# Replacement by replacement: a minibinder against a RING-type protein

The target is a RING-type domain-containing protein from Isochrysidales, possibly just one domain of it.

Target sequence: MGNQASAGRPPQVSPEHLRPSPKVSQRAEFDERALRRAILERRLAPCTRGQDEASPHLDECPICMLNFPGGLNRSSCCKQPICTECYLQVAPRMSSRGVSCPFCKKDNYTVGYFGPPSAAARAKARQEEQLALASARKEPEPARGN

Starting binder: DDRRFYRNHRIIIRIIAGNARRRKFIDRVVDQILEKLGFRRIKSRRARKRFRKELRRILKRLLRIIFHRLLRRANQ

The two are predicted to dock like this:
């Protein structure tokens, strides 16, 4: 009997989810080994296939508007989500140096990955979104200004 | 340094960052395209739903390309 693997190791990530899709790989220069390590160490979300249709267990990336299982990366500054493939378009060297947050513009853009949100957290966020959509005030808001 | 580019970029990012605002933005653009294409002449409700769904999907795909291009320029 050979050596035994330790019990209780974290969930496996499929090999295809350790790298971005071929079209993203062609556009971005990144260190493949560093990306694989970041995903395995759960510092970045796996590169799962994004889906067009929303569902209660998927989270939408605001840039590509695809829906992903397993949760998304979150910015440290404004907590905005981003999938790993879009993150690589913004920060291909996977370094905060010289990179501004695409949402709030703070310098030294960093993201963290904390797995999927709980069902309770998703329900709360959906409820807050529905309240925002149901606002009684009709605002002819122009898309200008901060 | 294109000040017009940065102003438009900020406006777009504020719209897409919120789930509700992003959904409303997409739906408004789809409605405008459908109006110009004469979509209301289609009488079948099922056909209208299907065509709208496909147009939404295509628009999201095009916007994805545009957003990636804008974000790369902003982080040069």
């Amino acid at each position: 009997m050979g050596n035994q693997a330790s019990a209780g190791r974290p969930p496996q990530v499929s090999p295809e989810h350790l790298r971005p899709s071929p079209k993203v790989s062609q556009r971005a220069e990144f260190d493949e080994r560093a990306l694989r390590r970041a995903i395995l160490e759960r510092r970045l979300a796996p590169c799962t296939r994004g889906q067009d249709e929303a569902s209660p267990h998927l989270d939408e990336c605001p840039i590509c508007m695809l829906n992903f299982p397993g949760g998304l990366n979150r910015s440290s500054c404004c907590k905005q989500p981003i999938c790993t493939e879009c993150y690589l378009q913004v920060a291909p060297r996977m370094s905060s140096r010289g990179v501004s947050c695409p949402f709030c513009k703070k310098d030294n853009y960093t993201v963290g990955y904390f797995g999927p949100p709980s069902a309770a957290a998703r329900a709360k966020a959906r409820q807050e979104e529905q309240l925002a959509l149901a606002s009684a005030r009709k605002e002819p808001e122009p898309a200008r200004g901060n | 340094d294109d000040r017009r580019f940065y102003r438009n970029h900020r406006i777009i990012i504020r719209i897409i960052a919120g789930n509700a605002r992003r959904r409303k933005f997409i739906d408004r653009v789809v409605d405008q395209i459908l109006e110009k294409l004469g979509f209301r002449r289609i009488k079948s409700r099922r056909a209208r739903k299907r065509f709208r769904k496909e147009l939404r999907r295509i628009l999201k795909r095009l916007l994805r390309i545009i957003f990636h291009r804008l974000l790369r320029r902003a982080n040069q």

All structures and binding effects here are computed predictions, not measurements.

## 1. A20G/L71M

Here is the call for A20G/L71M: predicted binding is sharply down. In the starting binder, Ala20 in helix 2 rests on target Leu133, and Leu71 in helix 3 sits among target Ile63, Val90 and Pro102. The variant has no reliable pose to inspect. Glycine tends to loosen helices and methionine is more flexible than leucine, so either could contribute. The starting binder remains the running best.

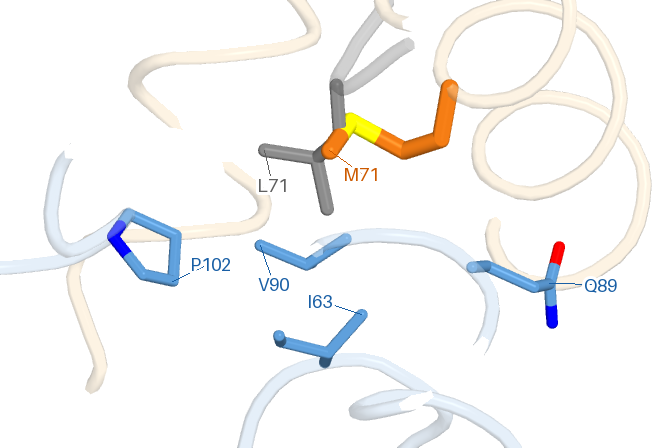
L71M near target Ile63, Val90 and Pro102, with the old side chain gray, the new one orange and target residues blue. Each close-up shows one of several predicted models, with close polar atoms joined by dashes; only those that persist from model to model count as bonds in the text.

## 2. R21A/F67E

For R21A/F67E, predicted binding heads steeply downward, and no dependable pose emerges. Binder Arg21 has no lasting target contact to lose, whereas Phe67 in helix 3 covers target Ile63 and Met65. A charge against those greasy side chains is the likelier problem, though it is not tested alone. Neither replacement is kept.

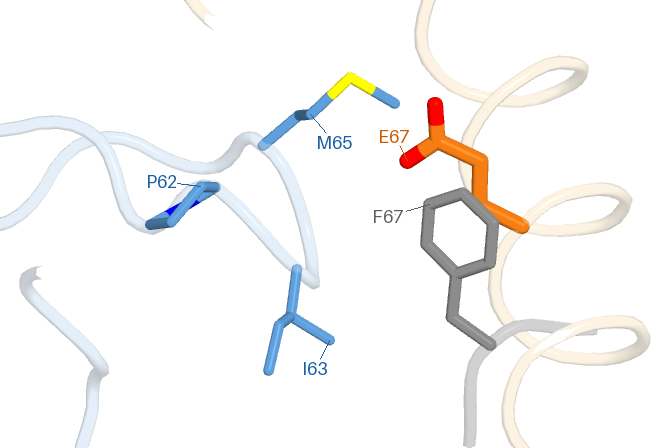
F67E beside target Pro62, Ile63 and Met65.

## 3. A20S/N75I

Predicted affinity after A20S/N75I stands below that of the running best. Binder Ser20 still meets target Leu133 and adds packing and a backbone hydrogen bond with Glu129. At the end of helix 3, Asn75 only grazes target Val90, Gly98 and Ser100, while Ile75 packs against Val90. These apparent gains do not explain the decline, and the pair is dropped.

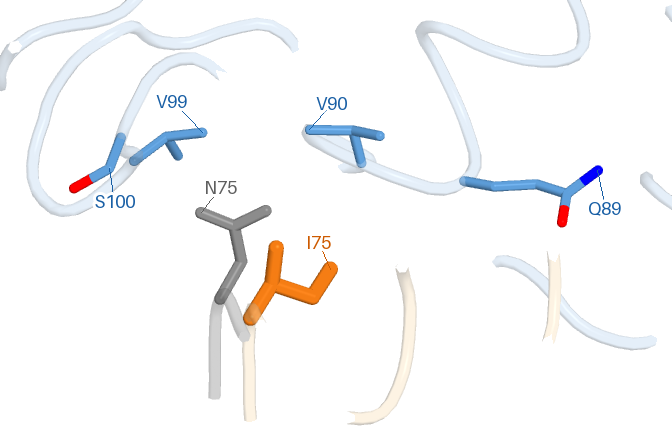
N75I near target Val90, Val99 and Ser100.

## 4. R14Y/H68S

The modelled interface for R14Y/H68S is likely worse than that of the running best. Binder Arg14 in helix 1 merely brushes target Gly145, and Tyr14 finds no steady partner. The clearer loss is in helix 3, where His68 lies against target Cys86 and Gln89 but Ser68 hardly reaches Gln89. Serine is probably too short to fill that space. The running best stays.

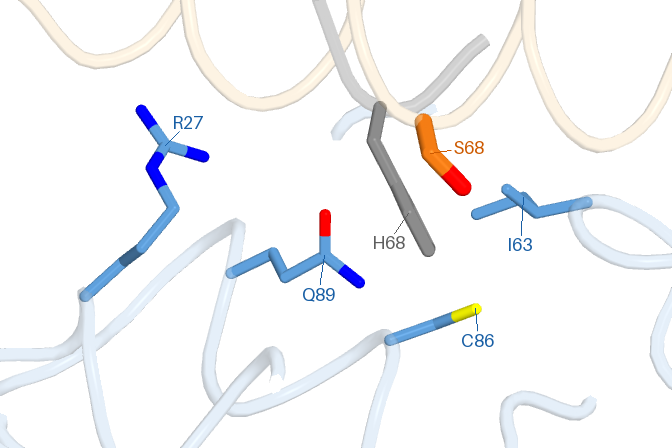
H68S facing target Cys86 and Gln89.

## 5. H9F/A20G

The call for H9F/A20G is that predicted binding is down. Binder Phe9 gives up the faint contact of His9 with target Lys105. Without the alanine methyl, Gly20 only skims target Leu133. Binder Lys24 also leaves Leu133, and Arg72 loses its hydrogen bond to target Gln89. Neither replacement is kept. A pose survives with Gly20 here, which suggests that L71M contributes to the larger drop in design 1.

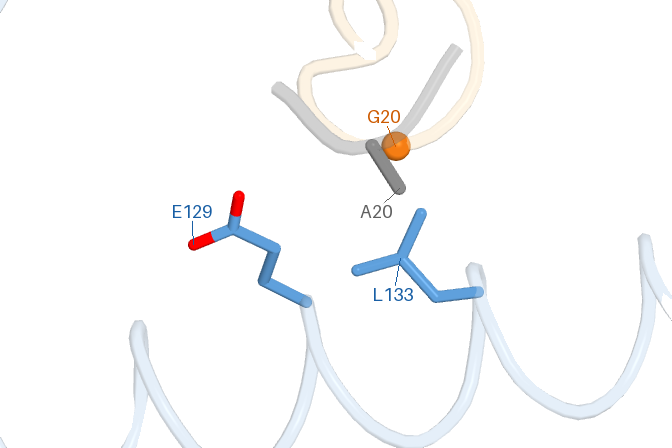
A20G next to target Glu129 and Leu133.

## 6. I15F/L71K

With I15F/L71K, the predicted direction of binding is strongly downward. No trustworthy pose is found. Binder Ile15 has no steady target contact to begin with, so suspicion falls on Lys71, which would bring a charge into the nonpolar patch of target Ile63, Val90 and Pro102. Both replacements are discarded.

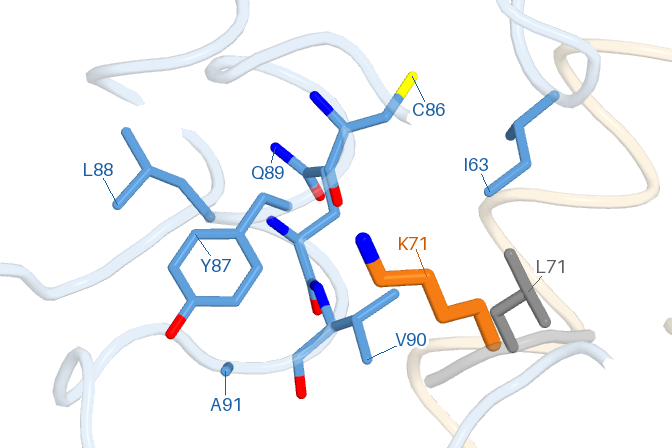
L71K laid onto the earlier design's pose, near target Ile63, Gln89 and Val90.

## 7. I11L/L71I

Expected affinity after I11L/L71I stands about level with that of the running best. Binder Leu11 loses the packing that Ile11 has with target Ala143 and Arg144. Ile71 holds target Ile63 and Val90 but not Pro102, and binder Lys24 slips off target Leu133. The patch around position 71 apparently accepts another branched hydrophobe, and the contacts with the target's tail look dispensable. The running best is unchanged.

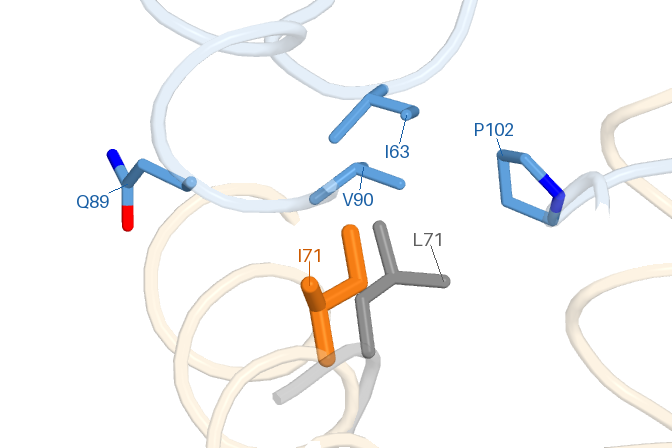
L71I among target Ile63, Val90 and Pro102.

## 8. R22K/R72K

The interface for R22K/R72K is predicted to be much worse than that of the running best. Binder Arg22 in helix 2 forms a salt bridge with target Glu60 and lies across Pro62 and Met65; Lys22 keeps only Met65. Binder Arg72 packs on target Arg27 and Gln89 and hydrogen-bonds to the latter, while Lys72 just grazes Arg27. The pose moves, and binder Lys60 also loses its salt bridge to target Glu60.

Charge is conserved, so arginine's reach and broad guanidinium group seem to matter at one or both sites. The pair is dropped.

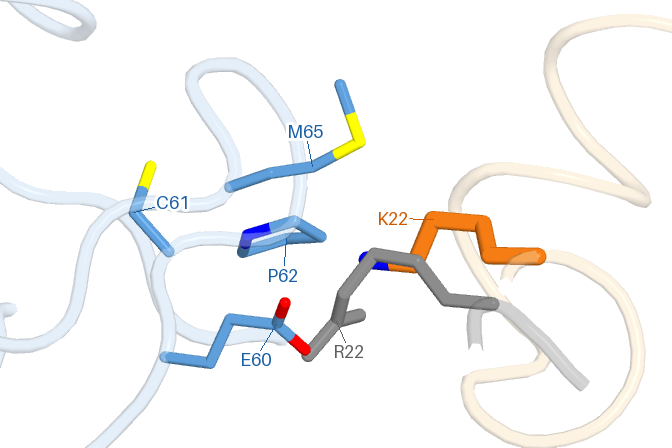
R22K by target Glu60, Pro62 and Met65.

## 9. N19K/F67I

Here is the call for N19K/F67I: predicted binding is up. Binder Asn19 in helix 2 simply packs against target Glu129, and Lys19 adds a salt bridge to that contact. Ile67 stays on target Ile63 but gives up the Met65 contact of Phe67. Binder Ala17 also gains a backbone hydrogen bond with target Gln80.

The new charge pair is a plausible source of the gain, though the replacements are not separated. Position 67 evidently can do without an aromatic ring. Both carry forward into the new running best.

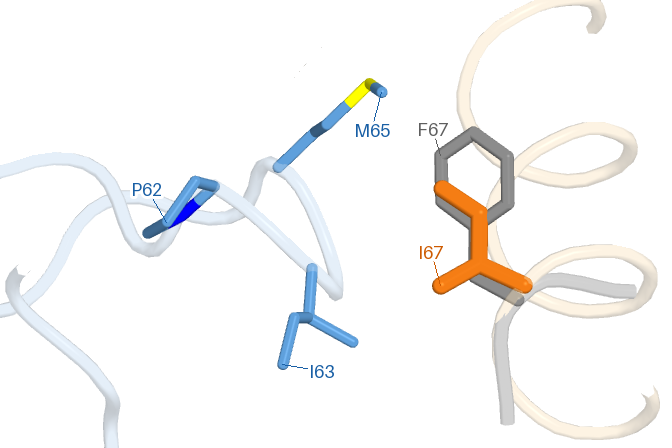
F67I beside target Pro62, Ile63 and Met65.

## 10. L71I/N75Q

For L71I/N75Q, predicted binding moves upward. In the running best, Leu71 touches target Ile63 and Pro102, and Ile71 adds Val90. Binder Asn75 scarcely reaches Val90, whereas Gln75, one methylene longer, packs on target Val99 and Ser100 and hydrogen-bonds to the Ser100 backbone. The gain comes despite binder Arg57 losing a salt bridge to target Asp52 and binder Leu63 leaving target Met65.

L71I made little difference in design 7, which points toward Gln75, but its partner and background differed there. Both replacements join the running best.

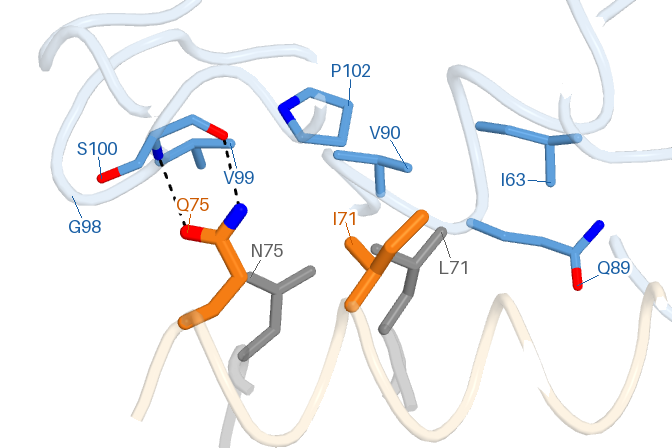
L71I and N75Q with target Ile63, Val90, Val99, Ser100 and Pro102.

## 11. R22Q/R57Q

Predicted affinity after R22Q/R57Q stands far below that of the running best. Binder Gln57 in helix 3 packs on target Asp52 just as Arg57 does. Gln22, however, loses target Glu60 and Pro62 and keeps only Met65, as Lys22 did. Binder Ile26 also leaves Met65, and His68 loses a hydrogen bond to target Gln89.

New salt bridges from binder Lys19 to target Glu60 and binder Arg21 to target Glu139 do not compensate. The repeated pattern suggests that position 22 needs arginine specifically. Neither replacement is kept.

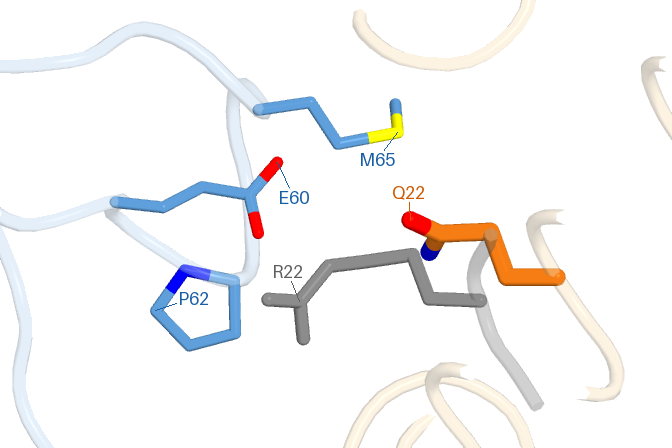
R22Q by target Glu60, Pro62 and Met65.

## 12. A17L/Q75D

The modelled interface for A17L/Q75D is likely far worse than that of the running best. In helix 1, Ala17 lightly touches target Gln80 and Phe103. Leu17 packs on Phe103, but binder Ile13 loses it. Asp75 only grazes target Val99 and Ser100 and lacks the backbone hydrogen bond, probably because it is shorter than glutamine and has no side-chain donor. The bond from binder His68 to target Gln89 goes too. The running best stays.

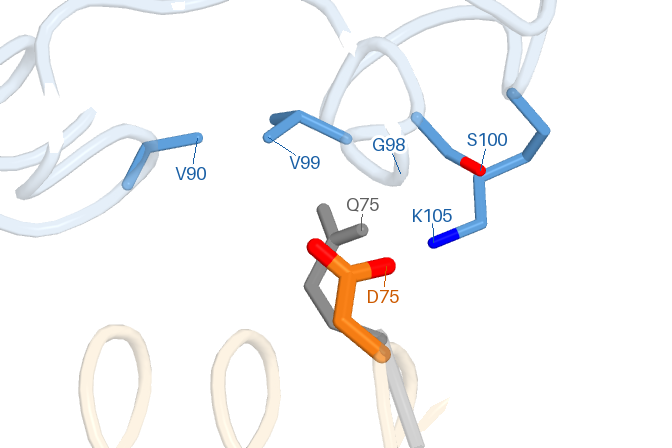
Q75D near target Gly98, Val99 and Ser100.

## 13. K60N/Q75L

The call for K60N/Q75L is that predicted binding is far down, with no reliable pose. Binder Lys60 in helix 3 lies on target Met65, and asparagine is both shorter and less suited to a helix. Leu75 cannot supply glutamine's hydrogen bond to the target Ser100 backbone. Either could be responsible, and both are dropped.

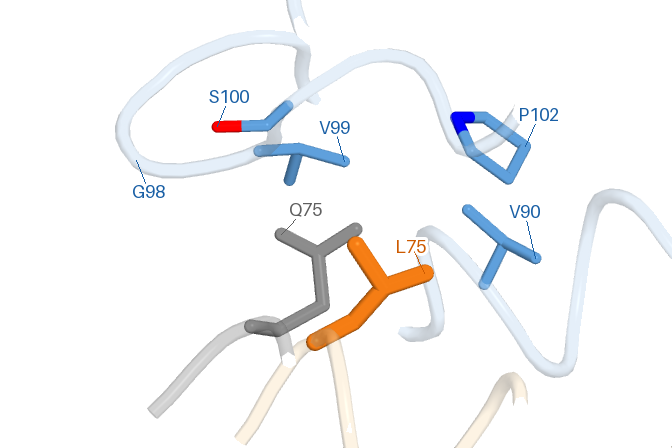
Q75L near target Val90, Val99 and Ser100.

## 14. R14F/A17L

With R14F/A17L, the predicted direction of binding is downward. Binder Arg14 has no steady partner in the running best, but Phe14 lands on target Met65 in a shifted pose, and binder Arg22 and Ile26 both lose that residue. Leu17 makes no lasting contact, not even the light ones of Ala17. Binder Ile15 and Ile16 take over target Phe103 from Ile13. The new ring may compete with the existing Met65 packing instead of adding to it. The pair is not kept.

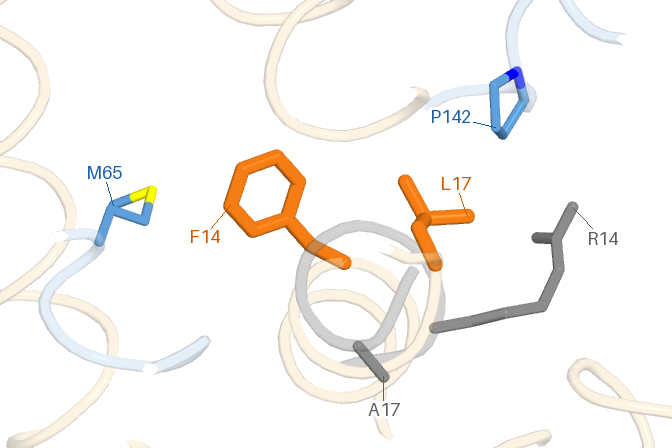
R14F and A17L with the old binder laid onto the new pose, showing target Met65 and Pro142.

## 15. K24F/R64T

Expected affinity after K24F/R64T stands well below that of the running best. Neither Lys24 nor Phe24 on the binder holds a target contact. Binder Arg64 in helix 3 hydrogen-bonds to the backbone of target Cys64 and packs on Cys64 and Leu66; Thr64 retains only the Cys64 packing. The pose shifts, with binder Lys19 and Ala20 losing their packing on target Glu129 and Leu133. Threonine is probably too short to anchor this spot. The running best stays.

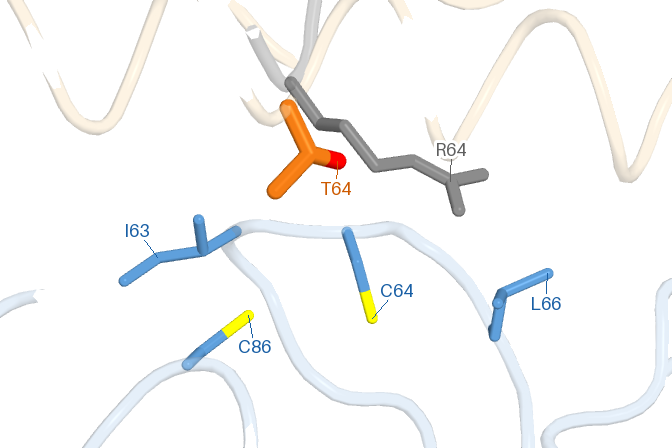
R64T facing target Cys64 and Leu66.

## 16. I16F/I71E

The interface for I16F/I71E is predicted to be much worse than that of the running best. Binder Ile16 in helix 1 brushes target Pro62 and Met65, and Phe16 packs properly on Met65. Glu71 keeps target Pro102 and gains a salt bridge with Lys105, but abandons Ile63 and Val90. As with Lys71, a charge seems a poor exchange for hydrophobic packing, although Phe16 may share the blame. Both are discarded.

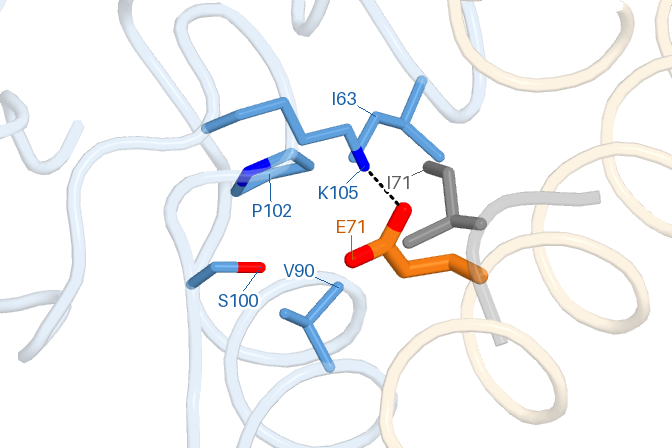
I71E among target Ile63, Val90, Pro102 and Lys105.

## 17. A17I/R23K

Here is the call for A17I/R23K: predicted binding is essentially flat. Binder Ile17 turns the light contacts of Ala17 with target Gln80 and Phe103 into real packing, while Lys23 in helix 2 loses the faint contact of Arg23 with target Leu133. Both effects may be small, or they may cancel. Neither replacement is kept.

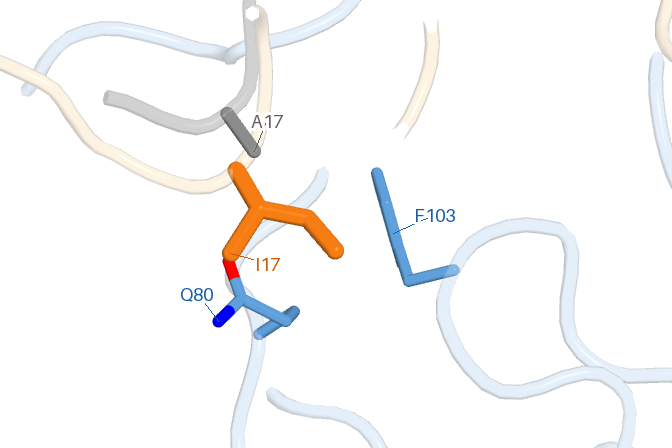
A17I against target Gln80 and Phe103.

## What the predictions favor against this target

The best overall is design 10, carrying N19K/F67I/L71I/N75Q. It has a confidently modelled interface and is predicted to bind better than the starting binder.

Final binder: DDRRFYRNHRIIIRIIAGKARRRKFIDRVVDQILEKLGFRRIKSRRARKRFRKELRRILKRLLRIIIHRLIRRAQQ

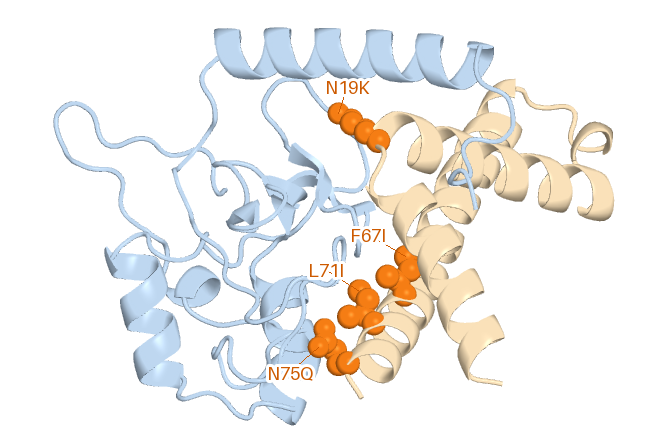
The final complex, with the target pale blue, the binder pale orange and side chains that differ from the start as orange spheres.

The predictions favor nonpolar side chains on helix 3: isoleucine at 67 against target Ile63, and isoleucine or leucine at 71 against Ile63, Val90 and Pro102. Around them, they favor polar residues with enough reach: binder Arg64 for the target Cys64 backbone, His68 for Cys86 and Gln89, and Gln75 for the Ser100 backbone.

On helix 2, the favored residues are Arg22 for target Glu60, Pro62 and Met65, Lys19 for target Glu129, and Ala20 against target Leu133. Binder Ile26 and Lys60 also cover target Met65, while binder Ile13 rests on target Phe103.

The predictions disfavor charges at 67 or 71, lysine or glutamine at 22, glycine or serine at 20, short side chains at 64 or 68, and aspartate or aliphatic residues at 75. No design with added hydrophobic bulk on helix 1 comes out ahead. Since every design changes two positions, these single-position preferences remain inferences.